How does a protein grip a surface where charged side chains, exposed backbone and small greasy patches lie side by side? It has to cover the hydrocarbon without stranding polar groups away from water. That is the problem posed by this largely helical site on a LacI family transcriptional regulator from Burkholderiales.

Our target: MSEMFNPPHPGETLREDVLPSLGLQVGEVADQLGVSRVTFSRVLNGRAGISPEMALRLEKWLGEERGGSAAAWLAQQAAYDLWQARKASKGRIARVKRLKTAVNGEGLALTM

Our starting binder, a nanobody: QVQLVESGGGLVQAGGSLRLSCAASGFTFSNNIFWWYRQAPGKEREWVAAISSGGRRTWYADSVKGRFTISRDNAKNTVYLQMNSLKPEDTAVYYCNVLVYSEESLFEDYWGQGTQVTVSA

The predicted pose of the binder on its target:
Amino acid sequence: MSEMFNPPHPGETLREDVLPSLGLQVGEVADQLGVSRVTFSRVLNGRAGISPEMALRLEKWLGEERGGSAAAWLAQQAAYDLWQARKASKGRIARVKRLKTAVNGEGLALTM
Amino acid sequence: QVQLVESGGGLVQAGGSLRLSCAASGFTFSNNIFWWYRQAPGKEREWVAAISSGGRRTWYADSVKGRFTISRDNAKNTVYLQMNSLKPEDTAVYYCNVLVYSEESLFEDYWGQGTQVTVSA
Repeated sequence: MSEMFNPPHPGETLREDVLPSLGLQVGEVADQLGVSRVTFSRVLNGRAGISPEMALRLEKWLGEERGGSAAAWLAQQAAYDLWQARKASKGRIARVKRLKTAVNGEGLALTM
Repeated sequence: QVQLVESGGGLVQAGGSLRLSCAASGFTFSNNIFWWYRQAPGKEREWVAAISSGGRRTWYADSVKGRFTISRDNAKNTVYLQMNSLKPEDTAVYYCNVLVYSEESLFEDYWGQGTQVTVSA
């Protein structure tokens, strides 16, 4: 079982797996998505994540046959964010205590 | 500055082969996707092929699938288009195109000057 997983930013998936076969320039894609070229470029470069609105735009734009659902795009974004957070927050998460519940101990046993 | 220089075009008979080259400079070659486009006289420029930054994925227009092969040599900063079984309909100026990152996280498209391919019947 492999524990190593380094998911790509969804912008990398767009740039490396989706965009190349379209025969479109970045500005044309941004126009079709209804966003600014700057907004789209930041997603492609990994400087911005896939927001829920962007995921819906991608879903409508590509259709499920080319790019998957909005949920799939958001799942990839969440996987990337979680991986990055594990790396960046290692020391801070180590300080989180395990759940300890208040247990009404053997009160019945004590009364009996 | 970004520069793309295509070469390898020429006159060839139908059924023949040519290999186009696109020599790239002015950016980090290995992180970029490349495309080949072509434009015949009086027609709009059309997409022909694409190759991923790592070279492991390639895509082709239906009109050239099975006949053309895009490849790259990152050590030589060069992209190739091997064109086999050429048809008169492949006659066009062929252009190399690259998408390059700007410092402000903007992608910019760059084009070469083109190389003429002429396929005689």

All the structures and outcomes here come from computation, and none from experiment. Residues are numbered sequentially along each chain, with no antibody scheme. Each round mutates the best binder so far, which we call the reference, and is judged against it.

Can you tell me what L99N and D109Y, both in the CDR3 loop, do to affinity for the target? They lower predicted affinity sharply. In the reference, Leu99 rests against target Val26 and Asp109 against target Gln25, while the variant cannot be placed reliably. A polar amide may suit valine poorly, or tyrosine may be too bulky, but we cannot separate the two.

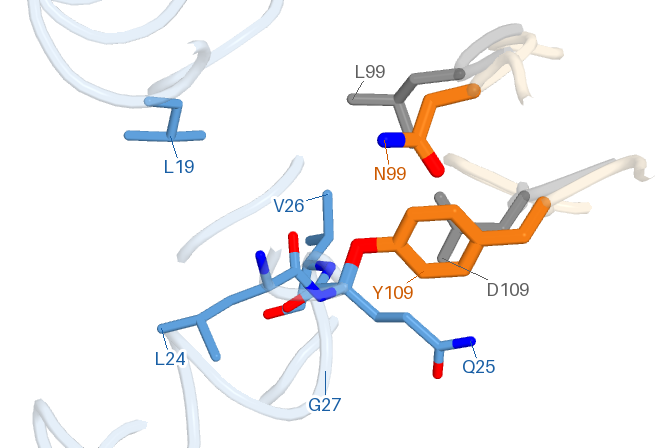
D109Y and L99N near target Gln25 and Val26, with old side chains gray, new ones orange and target residues blue. These views use one predicted model apiece and draw its polar contacts as dashes; the text counts only contacts that most of the models share.

Would a variant with I33W and R57Y outcompete the reference? No, it is predicted to lose badly. Ile33 in CDR1 touches target Arg15, Glu16 and Pro20, and Arg57 in CDR2 forms a salt bridge with target Asp17. No convincing complex emerges, perhaps because tryptophan crowds the site or tyrosine cannot supply the positive charge.

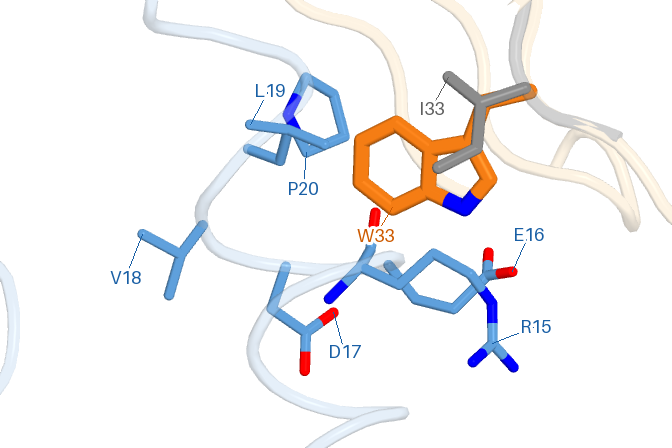
I33W, overlaid on the reference pose, with target Arg15, Glu16 and Pro20.

True or false: Y101W with D109L would cost the binder some of its binding? True, the predicted loss is large. In CDR3, Tyr101 only grazes target Asn45, while Asp109 lies against target Gln25. The variant's position is uncertain. Replacing Asp109 has now accompanied two setbacks, though never alone.

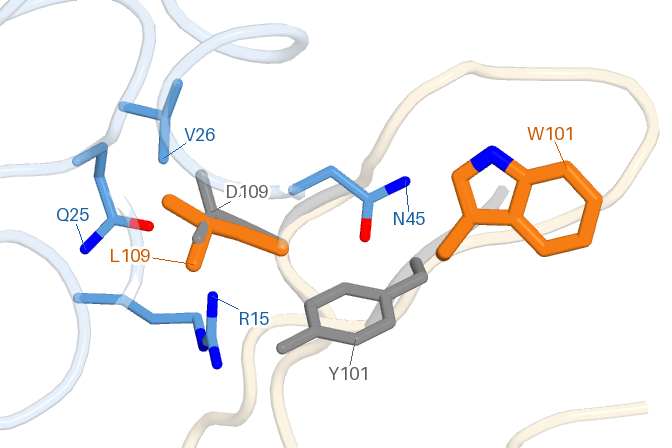
Y101W and D109L, overlaid on the reference pose, with target Gln25, Val26 and Asn45.

What do F107S and E108K in CDR3 do to affinity? They lower it in the prediction. The binder's Phe107 covers target Arg15, Leu44 and Asn45, and its Glu108 brushes target Arg37. Without a dependable structure, we can only infer that serine leaves that patch bare or that lysine repels the arginine.

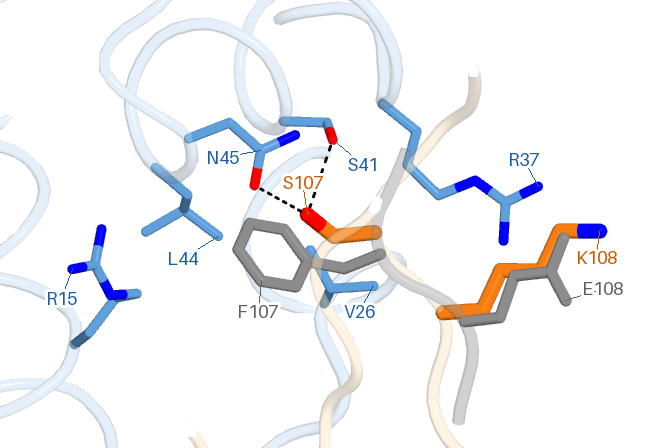
F107S and E108K with target Arg15, Arg37, Leu44 and Asn45.

Would I33V with L106V outcompete the reference? Yes, the prediction is that it would, and this pair enters the reference. Val33 in CDR1 keeps target Glu16 and Pro20 but releases Arg15, while CDR3 position 106 shifts from target Val38 to Arg37. The binder's Phe107 gains a backbone hydrogen bond to target Ser41, although its Asn97 loses a hydrogen bond to target Gln25. Smaller side chains may let the loops settle better, but neither mutation can claim the credit alone.

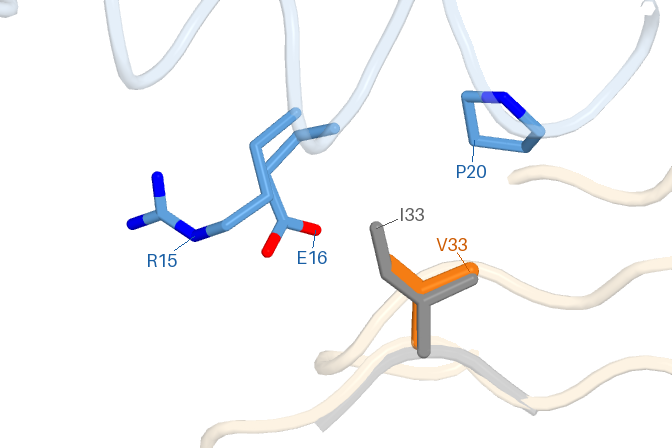
I33V with target Arg15, Glu16 and Pro20.

True or false: D109I by itself would cost binding? True, and the computed cost is heavy. The reference's Asp109 both touches target Gln25 and hydrogen-bonds to the backbone of target Val26. With isoleucine, no trustworthy arrangement appears. This isolates position 109, and a likely explanation is that a hydrocarbon side chain cannot accept that hydrogen bond.

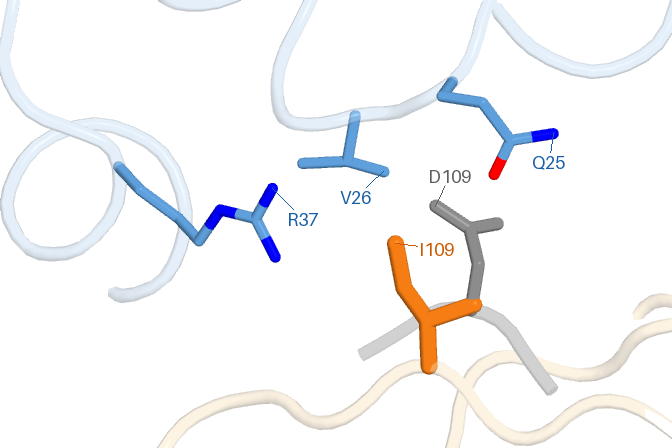
D109I with target Gln25, Val26 and Arg37.

Who can tell me what A50Y does to affinity? It lowers modelled affinity greatly. Ala50 in CDR2 sets its methyl group against target Pro20, and the tyrosine variant finds no clear way to dock. Since the binder's Trp35 and Trp59 also press on that proline, there is probably no room for another ring.

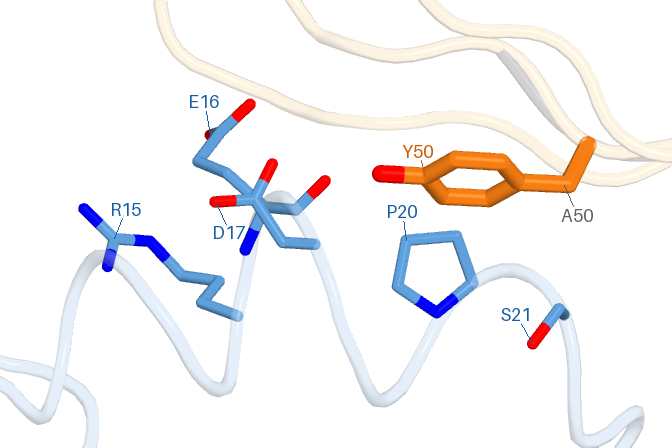
A50Y, overlaid on the reference pose, with target Asp17, Pro20 and Ser21.

Would the F107Y variant outcompete the reference? Yes, it is expected to, and we carry it forward. The ring in CDR3 still meets target Arg15, Ser41, Leu44 and Asn45, and the backbone bond to Ser41 survives. The added hydroxyl hydrogen-bonds to target Asn45. That seems to outweigh losing the binder's Glu108 salt bridge to target Arg37 and its Arg57 packing against target Asp17.

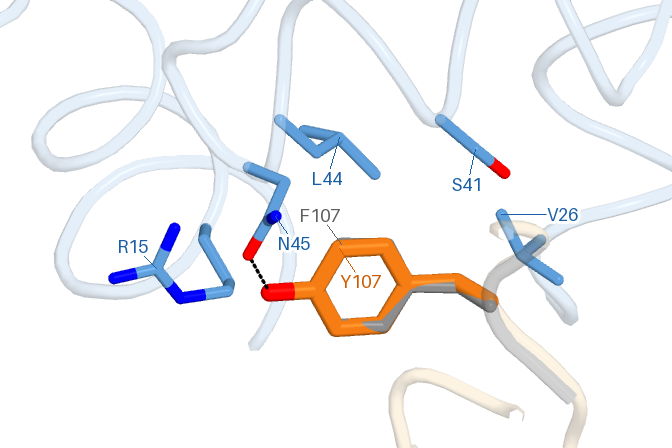
F107Y with target Arg15, Ser41, Leu44 and Asn45.

True or false: N31F with D109E would cost binding? True, predicted binding falls steeply. Asn31 in CDR1 merely skims target Glu16, whereas the binder's Asp109 holds the backbone of target Val26. The variant gives no reliable complex. Glutamate keeps the charge but may be too long for that bond, though the new phenylalanine could also be responsible.

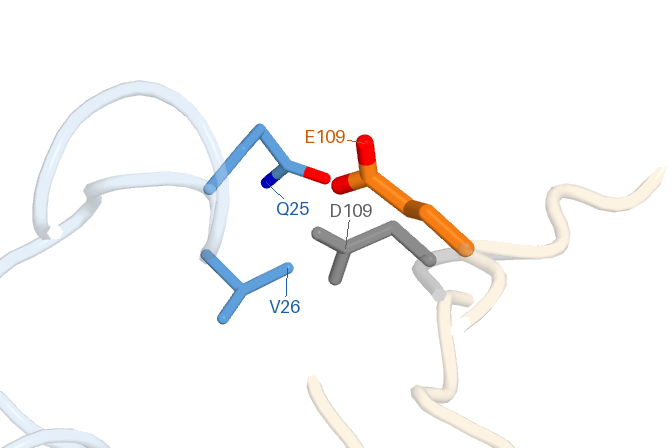
D109E, overlaid on the reference pose, with target Gln25 and Val26.

What do R57P and W59Y in CDR2 do to affinity? They lower it greatly, by prediction. Pro57 hardly reaches target Asp17, so the salt bridge disappears. The binder's Tyr59 still covers target Pro20 and Ser21 and adds a hydrogen bond to the Asp17 backbone. Its Ser52 gains one to the backbone of target Glu16, while its Tyr107 loses the bond to target Asn45. The new bonds apparently cannot repay the losses, and proline may also strain the loop.

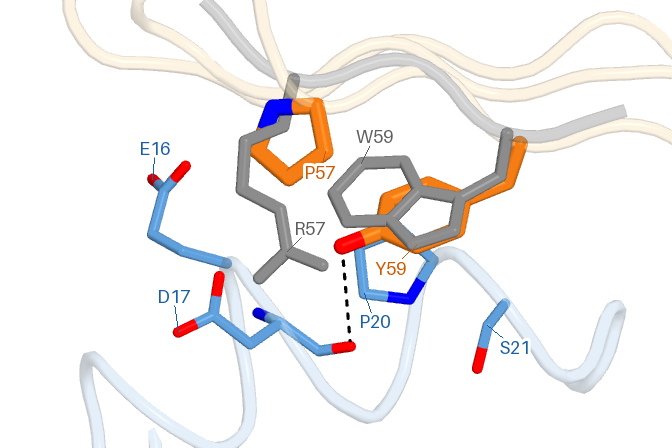
W59Y and R57P with target Glu16, Asp17, Pro20 and Ser21.

Would L99W with V106A, both in CDR3, outcompete the reference? Yes, it is predicted to, and it becomes the reference. Where leucine touched only target Val26, tryptophan spreads across Leu19, Gln25, Val26 and Leu44. The binder's Ala106 keeps target Val38 and gives up Arg37. Nearby in the loop, Tyr101 reaches target Ser41, Glu103 forms a salt bridge with target Arg47, and the Ser105 backbone bonds to target Arg37, while Tyr107 leaves target Arg15. Fuller coverage of a hydrophobic patch is a plausible cause, but alanine may contribute by making room.

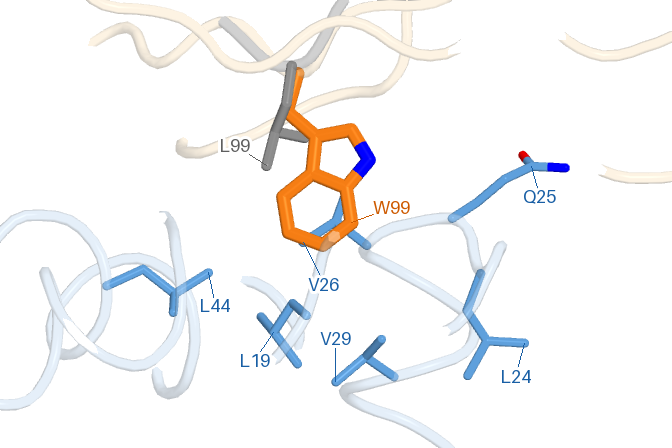
L99W with target Leu19, Gln25, Val26 and Leu44.

True or false: S105N would cost binding? False, predicted binding is about the same, and the reference keeps serine. The backbone bond from this CDR3 position to target Arg37 goes, as does the binder's Glu103 bridge to target Arg47. Asparagine only brushes target Val38, Ser41 and Arg42. The contacts do not explain why so little changes.

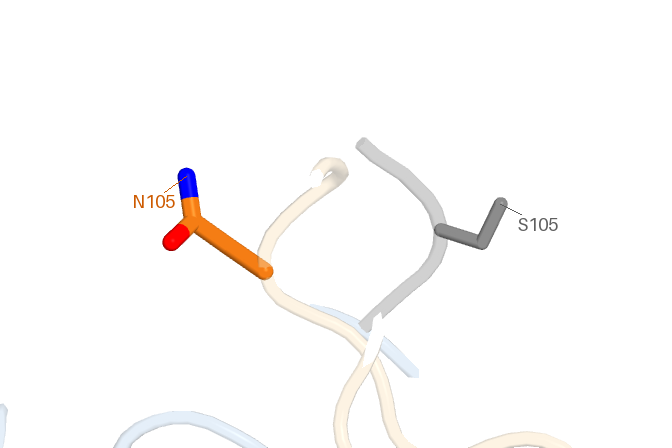
S105N, with the old binder overlaid on the new pose and no target residue near enough to draw.

Can you tell me what S53H and E103H do to affinity? They lower computed affinity sharply. Ser53 in CDR2 bonds to target Glu16 through both backbone and side chain, and Glu103 in CDR3 pairs with target Arg47. The variant has no well-defined placement. Because that salt bridge vanished harmlessly in the previous round, suspicion leans toward position 53, without proof.

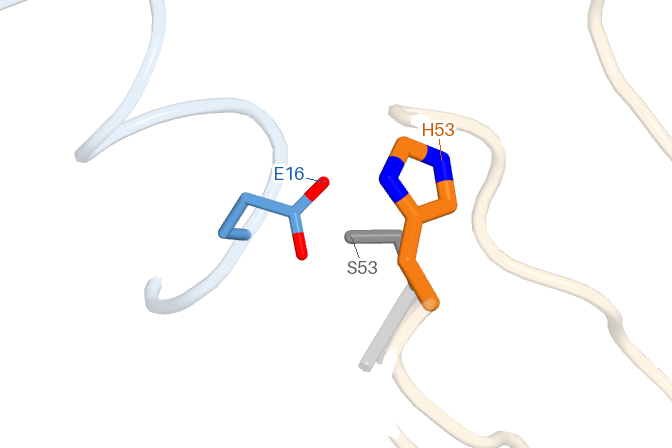
S53H, overlaid on the reference pose, with target Glu16.

Would V33I with A106L, restoring two starting residues, outcompete the reference? No, it is predicted to lose by a wide margin. Isoleucine adds target Arg15 and Glu16 to its Pro20 contact, and leucine adds target Ser41 to Val38. Yet in CDR3, Tyr101 loses target Ser41, Ser105 its bond to target Arg37, and Tyr107 its contact with target Val26. Larger side chains may gain contacts at their neighbours' expense.

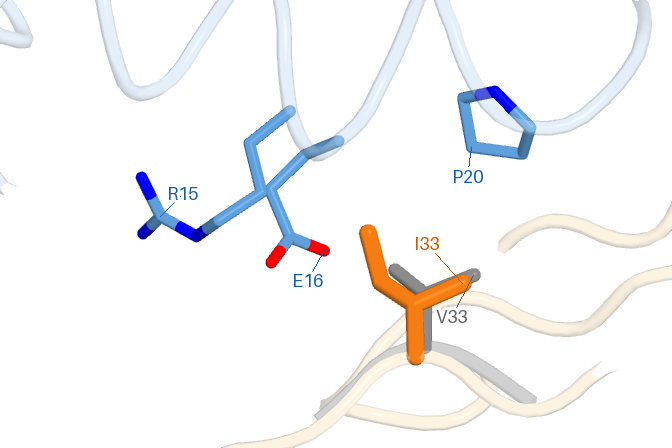
V33I with target Arg15, Glu16 and Pro20.

True or false: V33E with W99E would cost binding? True, the modelled loss is severe. The binder's Val33 sits on target Pro20, and its Trp99 covers the patch around target Leu19, Val26 and Leu44. No credible complex is found, plausibly because these nonpolar surfaces offer a buried charge nothing in exchange for its water.

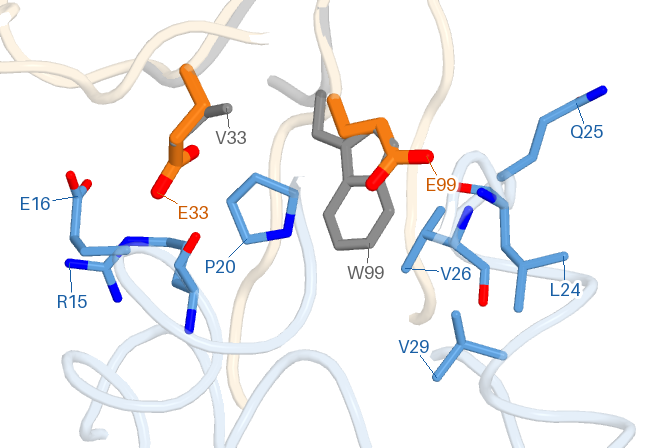
W99E and V33E, overlaid on the reference pose, with target Pro20, Gln25 and Val26.

What do S52T and D109S do to affinity? They lower predicted affinity greatly, leaving the variant's placement unresolved. Ser52 in CDR2 makes only glancing contact with target Glu16, while the binder's Asp109 engages target Gln25 and the Val26 backbone. Serine may be too short to replace aspartate, although threonine's extra methyl could also interfere.

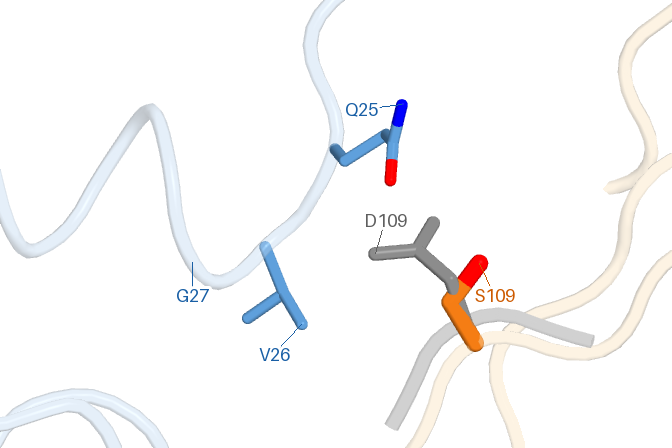
D109S, overlaid on the reference pose, with target Gln25, Val26 and Gly27.

The best design therefore carries I33V, L99W, L106A and F107Y relative to the start. It is predicted to bind far better, and its interface is modelled with confidence.

Its sequence: QVQLVESGGGLVQAGGSLRLSCAASGFTFSNNVFWWYRQAPGKEREWVAAISSGGRRTWYADSVKGRFTISRDNAKNTVYLQMNSLKPEDTAVYYCNVWVYSEESAYEDYWGQGTQVTVSA

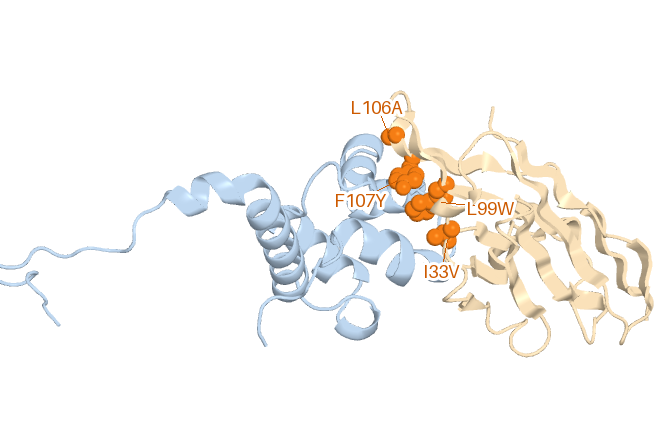
The whole final complex, with the target pale blue, the binder pale orange and side chains changed from the start as orange spheres.

So what does this target want from a binder? In CDR3, the predictions favor a broad aromatic at 99, over target Leu19, Val26 and Leu44, and tyrosine at 107, beside target Ser41 and Asn45, although its hydrogen bond to Asn45 is absent from the final model. They favor aspartate at 109, facing the target's Val26 backbone. Every variant replacing it fares far worse, though only isoleucine is tested alone.

Around target Pro20, they favor the binder's compact Val33 and Ala50 alongside its Trp35 and Trp59, and a small residue also seems to suit binder position 106. They favor keeping the binder's Ser53 for target Glu16 and its Arg57 for target Asp17, while position 105 tolerates asparagine. Much of this rests on paired mutations, but the predicted hazards are extra bulk at binder positions 33, 50 and 106, polar or charged groups on the hydrophobic patches, and removal of those well-matched polar partners.